Scientist: How does a small protein grip a surface where lysines and arginines lie beside exposed nonpolar side chains? That is the problem this HTH hxlR-type domain-containing protein sets for a 70-residue minibinder.

The target is: MIRSLTLTHGRHRSRDGGIRSDTDYRGGVRAPLDKDMFDPLCPSGLMPIRVGDKWAGMVIRCLEHGPRRFSELRVPIRGVTAKALTKSLRGLERDGLVSRVAGLGYELTPLGRSILEPLDAMCAWAREHWDELIDAREA

The starting binder is: GKHEVLAELYRQINIFFEKADSPKDIWEGLDELMDILDKYESEGIISDPDTDTVFNYFYLLYLKWVEKNQ

The predicted pose of the binder on its target:
Amino acid sequence: MIRSLTLTHGRHRSRDGGIRSDTDYRGGVRAPLDKDMFDPLCPSGLMPIRVGDKWAGMVIRCLEHGPRRFSELRVPIRGVTAKALTKSLRGLERDGLVSRVAGLGYELTPLGRSILEPLDAMCAWAREHWDELIDAREA
Amino acid sequence: GKHEVLAELYRQINIFFEKADSPKDIWEGLDELMDILDKYESEGIISDPDTDTVFNYFYLLYLKWVEKNQ
Repeated sequence: MIRSLTLTHGRHRSRDGGIRSDTDYRGGVRAPLDKDMFDPLCPSGLMPIRVGDKWAGMVIRCLEHGPRRFSELRVPIRGVTAKALTKSLRGLERDGLVSRVAGLGYELTPLGRSILEPLDAMCAWAREHWDELIDAREA
Repeated sequence: GKHEVLAELYRQINIFFEKADSPKDIWEGLDELMDILDKYESEGIISDPDTDTVFNYFYLLYLKWVEKNQ
């Protein structure tokens, strides 16, 4: 059945010790992500063109200032299911935009960091045309 | 049927967290779970909401595993 989920035979605890605390990131202590970082009606939710799936842009922005754990990403990304966020992160990883760190954490790769500027430009465009985007969807 | 498949998945997840002892194990377990769920969903054995429920259970046990290993 799912024998591979029991892959712990003979393995020893790694040097990074698994999951210990919120402060085991090597980049130092960071402020928690703001739970209201993304308004449900924010421009990223109305974007007609997206980087990756519908969650990917928000994930990338959550990682702008350093690595975050899976649980930290779920705070500002309202309404995302565990499955949807995991699939989004795996897609970003496959595309070379994020990489894994300890504690089920993720960080931007250099390539992933380079997409912040184009992504910010797209968000600015959506904010500028907010009323038009809403009107089009209501029509 | 589907009920028996889900029950077995839950049992295997419990066994996995009893034996997991490193972040590498956790990542490997998540990858394997993702692949199994994708397969079952594509074969029509389970649905998207079922997959969601199984992932939520995995992350719940992960949080408990973190607490036990602090």

Colleague: Each design is compared with the incumbent, the best so far. Structures and outcomes alike come from prediction, not from an assay.

Scientist: What do Phe16 to Ile and Asp38 to Tyr do to the binder's affinity?

Colleague: They lower predicted affinity. No reliable binding arrangement emerges. Tyrosine cannot keep Asp38's salt bridge from helix 2 to the target's Lys87, a plausible cost, though changing Phe16, off the interface in helix 1, may also matter.

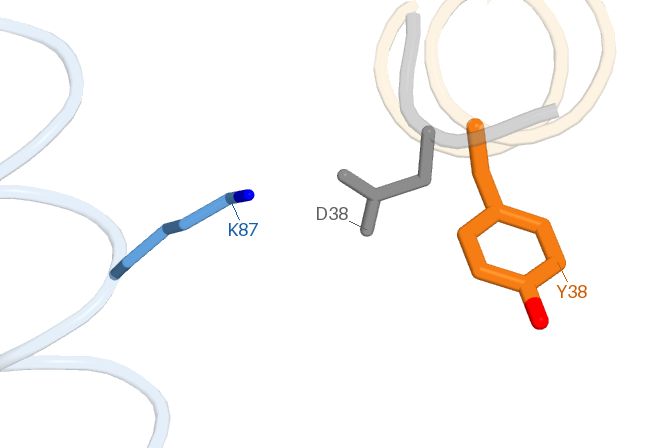
Asp38 to Tyr, overlaid on the earlier pose near target Lys87, with the old side chain gray, the new orange and target residues blue. Dashes in these pictures mark polar contacts in a single prediction; a bond that most other predictions lack is treated as absent in the text.

Scientist: What is the expected effect of Glu32 to Gln?

Colleague: Essentially none is expected, so the incumbent stays. Neither side chain holds a target contact from this helix 2 position. The binder shifts, its Asp31 and Asp48 gaining contacts while Glu41 loses its salt bridge to the target's Lys83, perhaps an even trade.

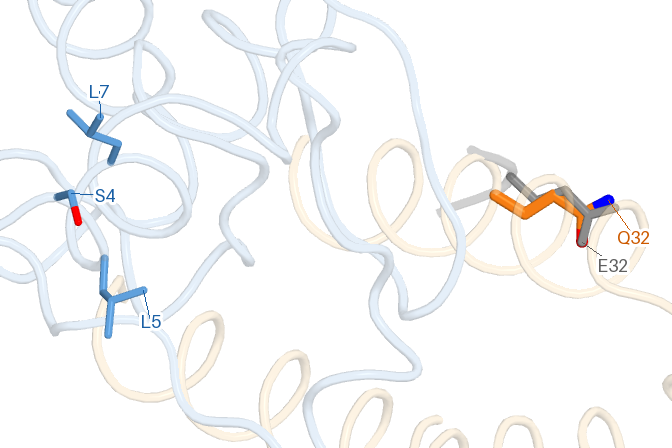
Glu32 to Gln, with target Ser4, Leu5 and Leu7.

Scientist: How would Lys24 to Gln and Lys39 to Phe change the interaction?

Colleague: They are predicted to strengthen it, and both carry forward. The pose moves, but neither helix 2 position steadily touches the target before or after, so direct contacts give no explanation. Shedding positive charge may help against this basic site.

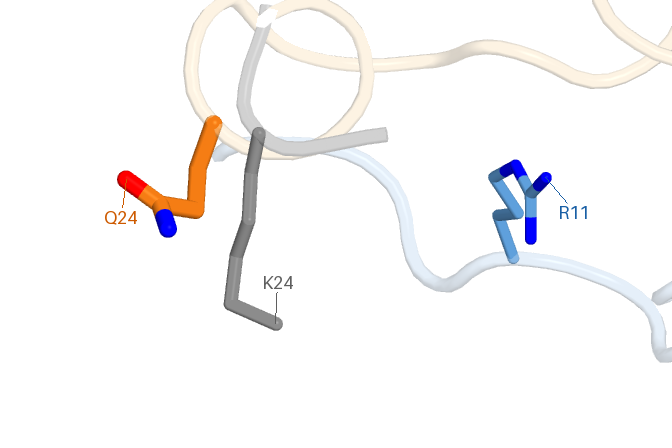
Lys24 to Gln, with target Arg11.

Scientist: Would you expect Lys19 to Gln to destabilise the complex?

Colleague: Yes, the modelled complex is less stable. The binder shifts, yet neither residue at this helix 1 position engages the target, leaving the loss unexplained. Removing a lysine evidently does not always help.

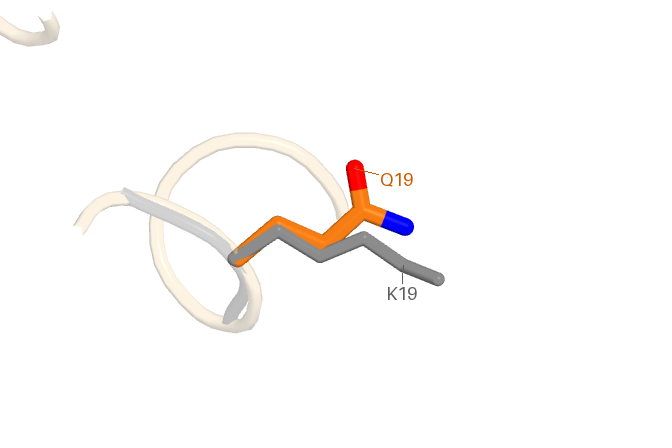
Lys19 to Gln, with the old binder overlaid on the new pose and no target residue close enough to draw.

Scientist: Do Met34 to Leu and Tyr59 to Phe improve or worsen binding?

Colleague: They greatly worsen predicted binding, and the placement becomes uncertain. In the incumbent, Met34 on helix 2 rests against the target's Lys83 and Thr86, while Tyr59 on helix 3 meets target Leu104 and hydrogen-bonds to target Ser71. Leucine introduces a branch and phenylalanine lacks the hydroxyl; either could be responsible.

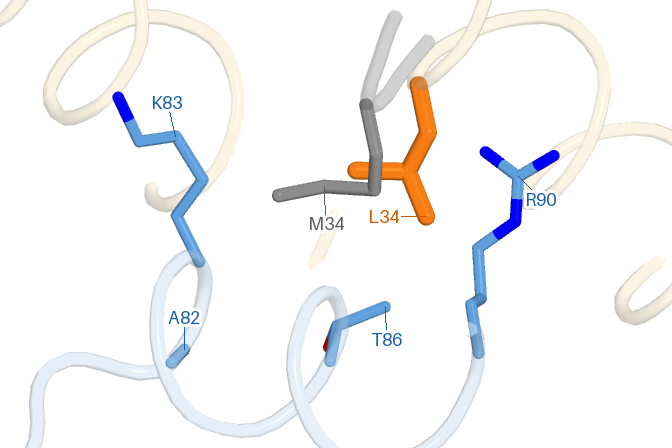
Met34 to Leu, with target Ala82, Lys83, Thr86 and Arg90.

Scientist: What do Ile36 to Glu and Asp48 to Lys do to affinity?

Colleague: Computed affinity falls sharply, with no dependable pose. Asp48 on helix 3 only grazes the target's Thr81 and Lys83, but lysine there would bring like charges together. Ile36 has no lasting target contact, though a charge in its place might disturb helix 2's packing.

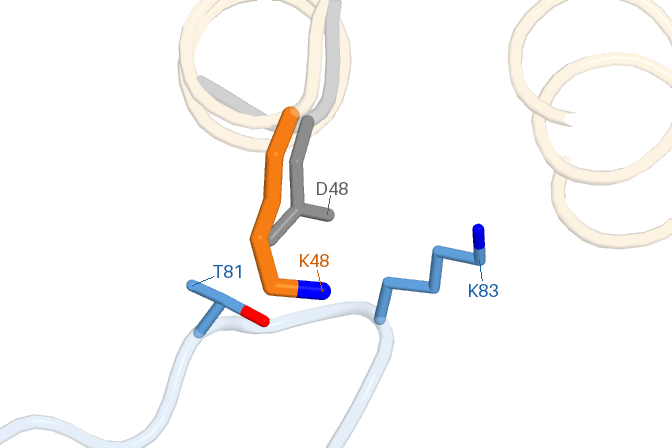
Asp48 to Lys, overlaid on the earlier pose, with target Thr81 and Lys83.

Scientist: What should I expect from Met34 to Ser?

Colleague: Much stronger predicted binding, making this the incumbent. Methionine lies against the target's Lys83 and Thr86; serine meets its Arg90 instead. The binder shifts, losing salt bridges from Asp38 and Asp52, while Asp48 gains one to target Lys83 and Asp52 hydrogen-bonds to that lysine's backbone. The smaller residue may permit a better seating.

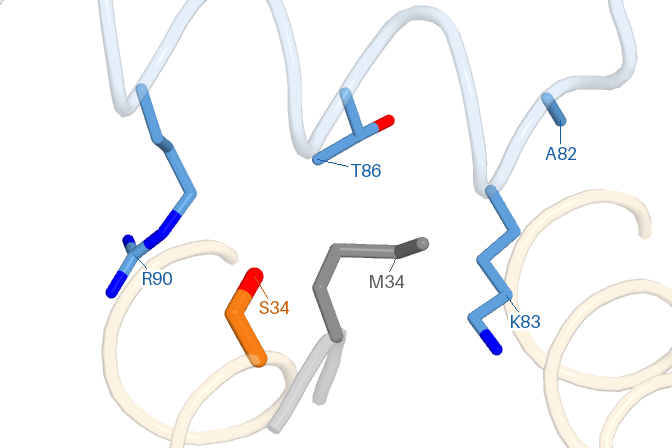
Met34 to Ser, with target Ala82, Lys83, Thr86 and Arg90.

Scientist: How would Trp27 to Arg and Tyr62 to Phe alter the interaction?

Colleague: They are predicted to weaken it severely, leaving the pose unresolved. Trp27 on helix 2 lies against the target's Arg100, Leu104 and Tyr106; Tyr62 on helix 3 touches target Leu104 and hydrogen-bonds to the backbone of target Gly103. Trading a broad ring for a positive charge beside an arginine probably hurts, and losing the hydroxyl may too.

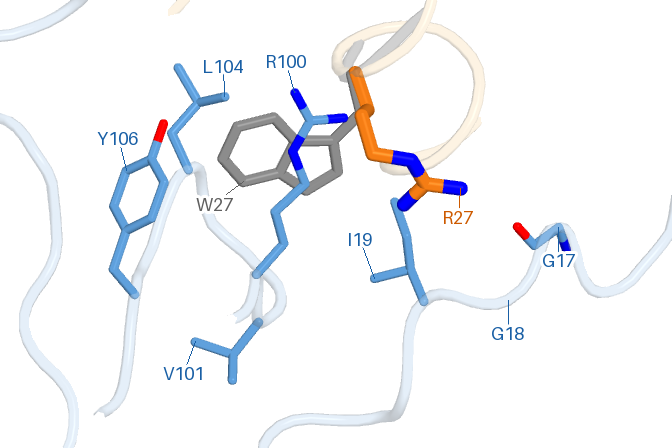
Trp27 to Arg, overlaid on the earlier pose, with target residues including Arg100, Leu104 and Tyr106.

Scientist: Would Tyr59 to Ile destabilise the complex?

Colleague: Yes, greatly, according to the prediction, which yields no trustworthy arrangement. In this incumbent, Tyr59 spans the target's Phe70, Ala82 and Leu104 and hydrogen-bonds to its Thr86. Short, branched isoleucine presumably cannot cover that patch, and here there is no second replacement to blame.

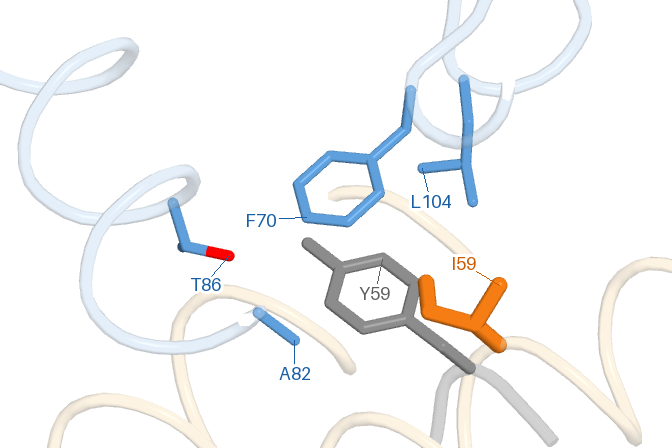
Tyr59 to Ile, with target Phe70, Ala82, Thr86 and Leu104.

Scientist: Can you tell me whether Tyr40 to Gln with Glu41 to Ala improves or worsens binding?

Colleague: Modelled binding is far worse, and the placement is unclear. From helix 2, Tyr40 touches the target's Ile2 and hydrogen-bonds to the backbone of its Met1 and Arg3, while Glu41 pairs with target Lys83. Ring and charge disappear together, so their contributions cannot be separated.

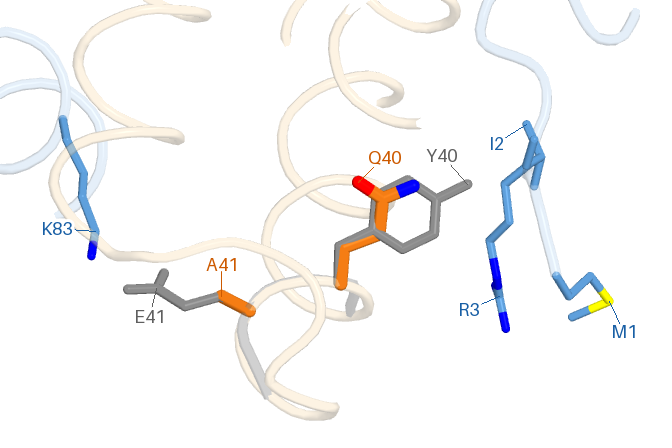
Tyr40 to Gln and Glu41 to Ala, overlaid on the earlier pose, with target Met1, Ile2, Arg3 and Lys83.

Scientist: What happens to affinity with Gln24 to Ile and Glu32 to Phe?

Colleague: It is predicted to drop. Glu32 touches the target's Leu5 in this incumbent, whereas phenylalanine finds no steady partner in the shifted pose. Position 24 stays out of contact. The design may simply expose more nonpolar surface without burying it.

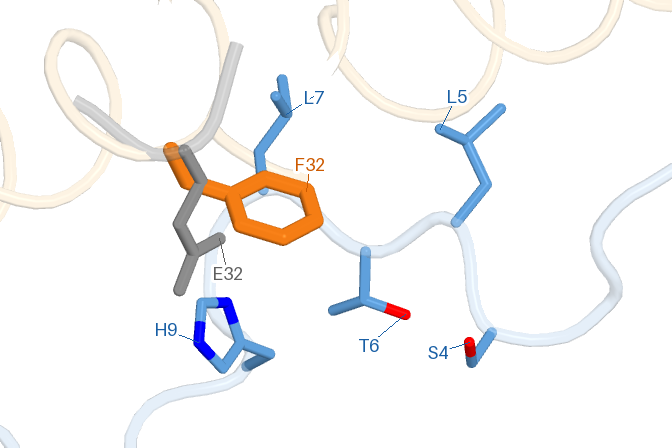
Glu32 to Phe, with target Ser4, Leu5, Thr6, Leu7 and His9.

Scientist: What is the expected effect of Asp35 to Glu with Tyr59 to Phe?

Colleague: Binding is expected to diminish greatly, and no convincing pose appears. Asp35 on helix 2 forms a salt bridge with the target's Arg90, which the longer glutamate might fit poorly. Phenylalanine forfeits Tyr59's hydrogen bond to target Thr86. Both designs containing Phe59 fare badly, but neither isolates it.

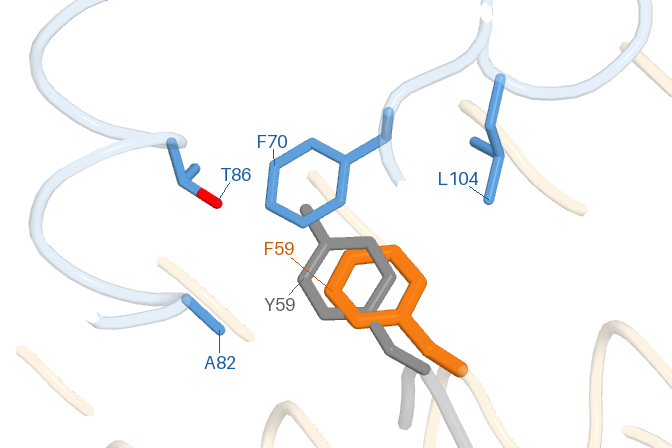
Tyr59 to Phe, with target Phe70, Ala82, Thr86 and Leu104.

Scientist: How would Gln12 to Glu and Ser34 to Leu change the interaction?

Colleague: They would weaken it greatly in the model, which cannot place the binder reliably. Gln12 on helix 1 merely brushes the target's Ser4 and Leu5, while Ser34 sits against its Arg90. Leucine's branching may fit poorly there, though again it has a companion replacement.

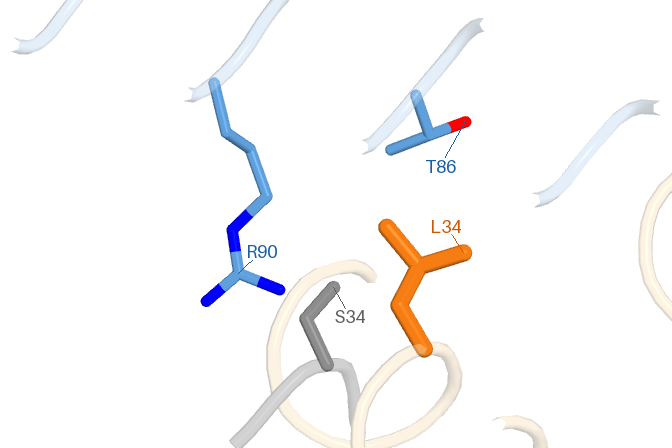
Ser34 to Leu, with target Thr86 and Arg90.

Scientist: Would you expect Trp27 to Asp and Glu28 to Gln to destabilise the complex?

Colleague: Yes, a large loss is predicted. In a shifted pose, Asp27 touches the target's Arg100 and Ala102 and hydrogen-bonds to the backbone of its Gly103 and Leu104. Those bonds apparently cannot replace tryptophan's packing against target Leu104 and Tyr106. Binder position 28 also loses a faint contact with target His9.

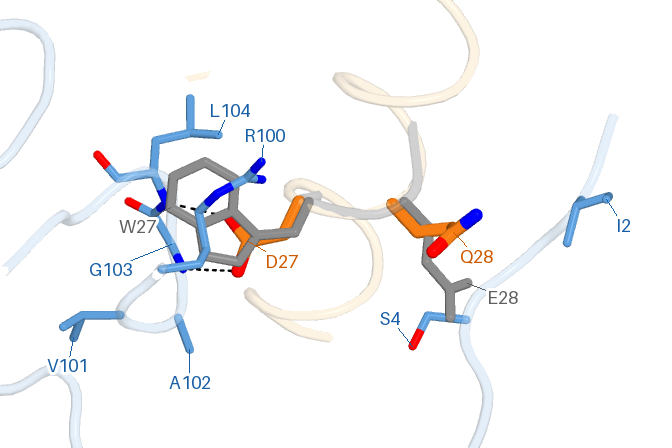
Trp27 to Asp and Glu28 to Gln, with the old binder overlaid on the new pose and target residues including Arg100, Ala102, Gly103 and Leu104.

Scientist: Do Ser34 to Met and Thr51 to Gly improve or worsen binding?

Colleague: They improve predicted binding, and this becomes the incumbent. Where serine meets only the target's Arg90, methionine also reaches its Lys83, Thr86 and Lys87. On helix 3, Thr51 presses against target Lys83, which glycine scarcely touches. As the binder resettles, Leu30 gains contact with target Thr86 and Ile26 leaves target Leu104.

Only Gly51 distinguishes this design from the earlier incumbent with Gln24, Phe39 and Met34. Removing threonine's bulk may let methionine seat well, which would explain why serine is preferred while Thr51 remains.

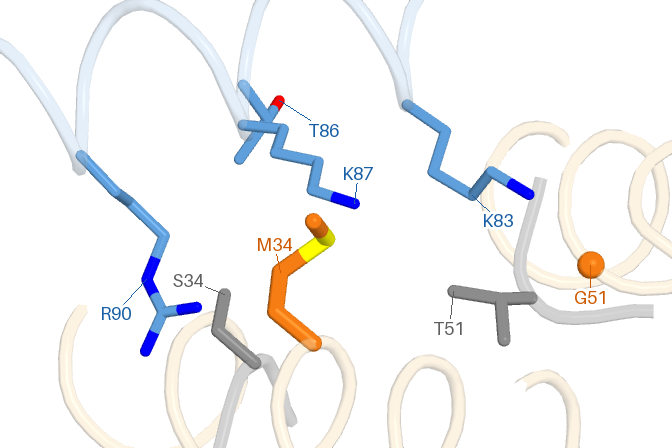
Ser34 to Met and Thr51 to Gly, with target Lys83, Thr86, Lys87 and Arg90.

Scientist: What do Glu41 to Arg and Asn56 to Tyr do to affinity?

Colleague: They cut computed affinity steeply, leaving no credible pose. Arginine likely turns Glu41's attraction to the target's Lys83 into repulsion. Asn56 on helix 3 just skims target Ala82, where tyrosine could add crowding.

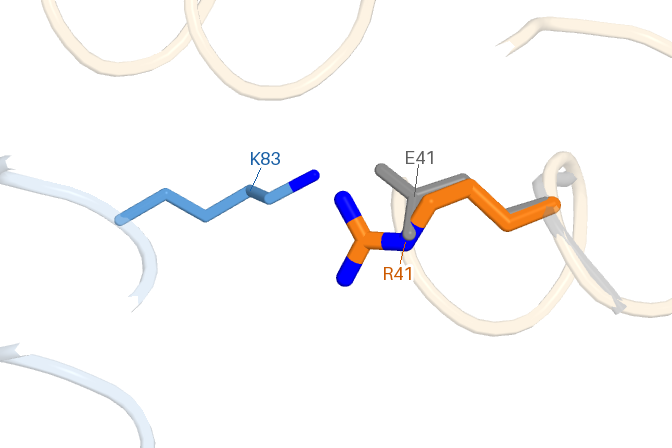
Glu41 to Arg, overlaid on the earlier pose, with target Lys83.

Scientist: What effect is expected from Glu32 to Met?

Colleague: No meaningful change is expected, and the incumbent stands. Neither residue keeps a target contact in this pose. Binder Tyr62 gains a hydrogen bond to the backbone of target Gly103, without evident benefit.

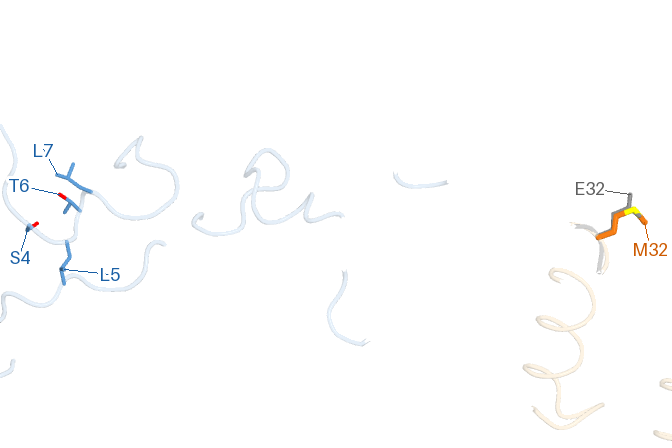
Glu32 to Met, with target Ser4, Leu5, Thr6 and Leu7.

Scientist: How would Ile13 to Thr and Ile15 to Glu change the interaction?

Colleague: The predicted interaction stays about the same, so neither is kept. Both helix 1 positions lack persistent target contacts before and after, which may explain the tolerance.

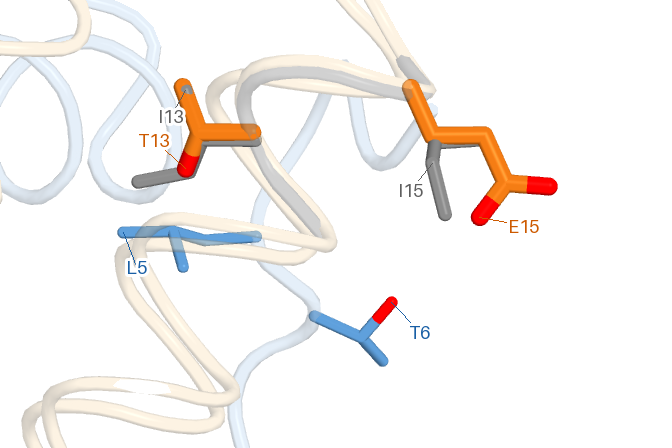
Ile13 to Thr and Ile15 to Glu, with target Leu5 and Thr6.

Scientist: Which design is best overall?

Colleague: The one carrying Lys24 to Gln, Lys39 to Phe and Thr51 to Gly, with methionine back at 34. It is predicted to bind far better than the start, through a confidently modelled interface.

Its sequence is: GKHEVLAELYRQINIFFEKADSPQDIWEGLDELMDILDFYESEGIISDPDGDTVFNYFYLLYLKWVEKNQ

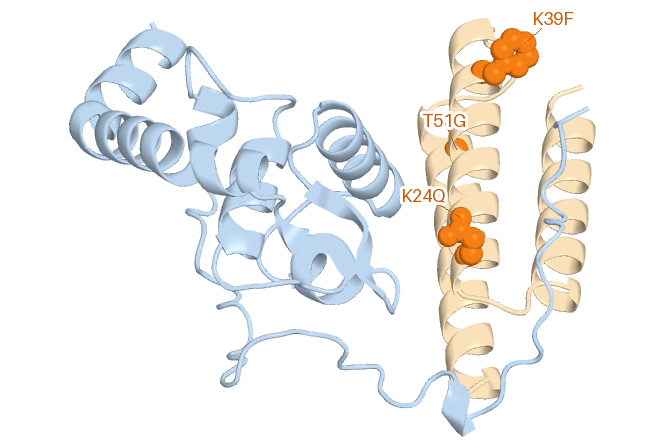
The final complex, with the target pale blue, the binder pale orange and side chains differing from the start as orange spheres.

Scientist: So what does this target want from a binder?

Colleague: The predictions favor acidic side chains on helices 2 and 3 facing its positive charges. Binder Asp31 pairs with target Arg90 and Arg100, Asp35 with target Arg90, and Asp38 with target Lys87, while binder Glu41, Asp48 and Asp52 all pair with target Lys83.

They also favor broad aromatics. Binder Trp27, Tyr59 and Tyr62 gather around the target's loop residue Leu104, with the cleanest evidence for Tyr59, and binder Phe55 covers the target's Ala82, Lys83 and Thr86. Binder positions 34 and 51 seem best chosen together: serine with threonine or, better, methionine with glycine. Positions 13, 15 and 32 tolerate some change.

They argue against isoleucine at binder position 59. With less certainty, because the replacements come in pairs, they also disfavor a charge at 27, leucine at 34, phenylalanine at 59, and removing or reversing the acids that face the target's lysines.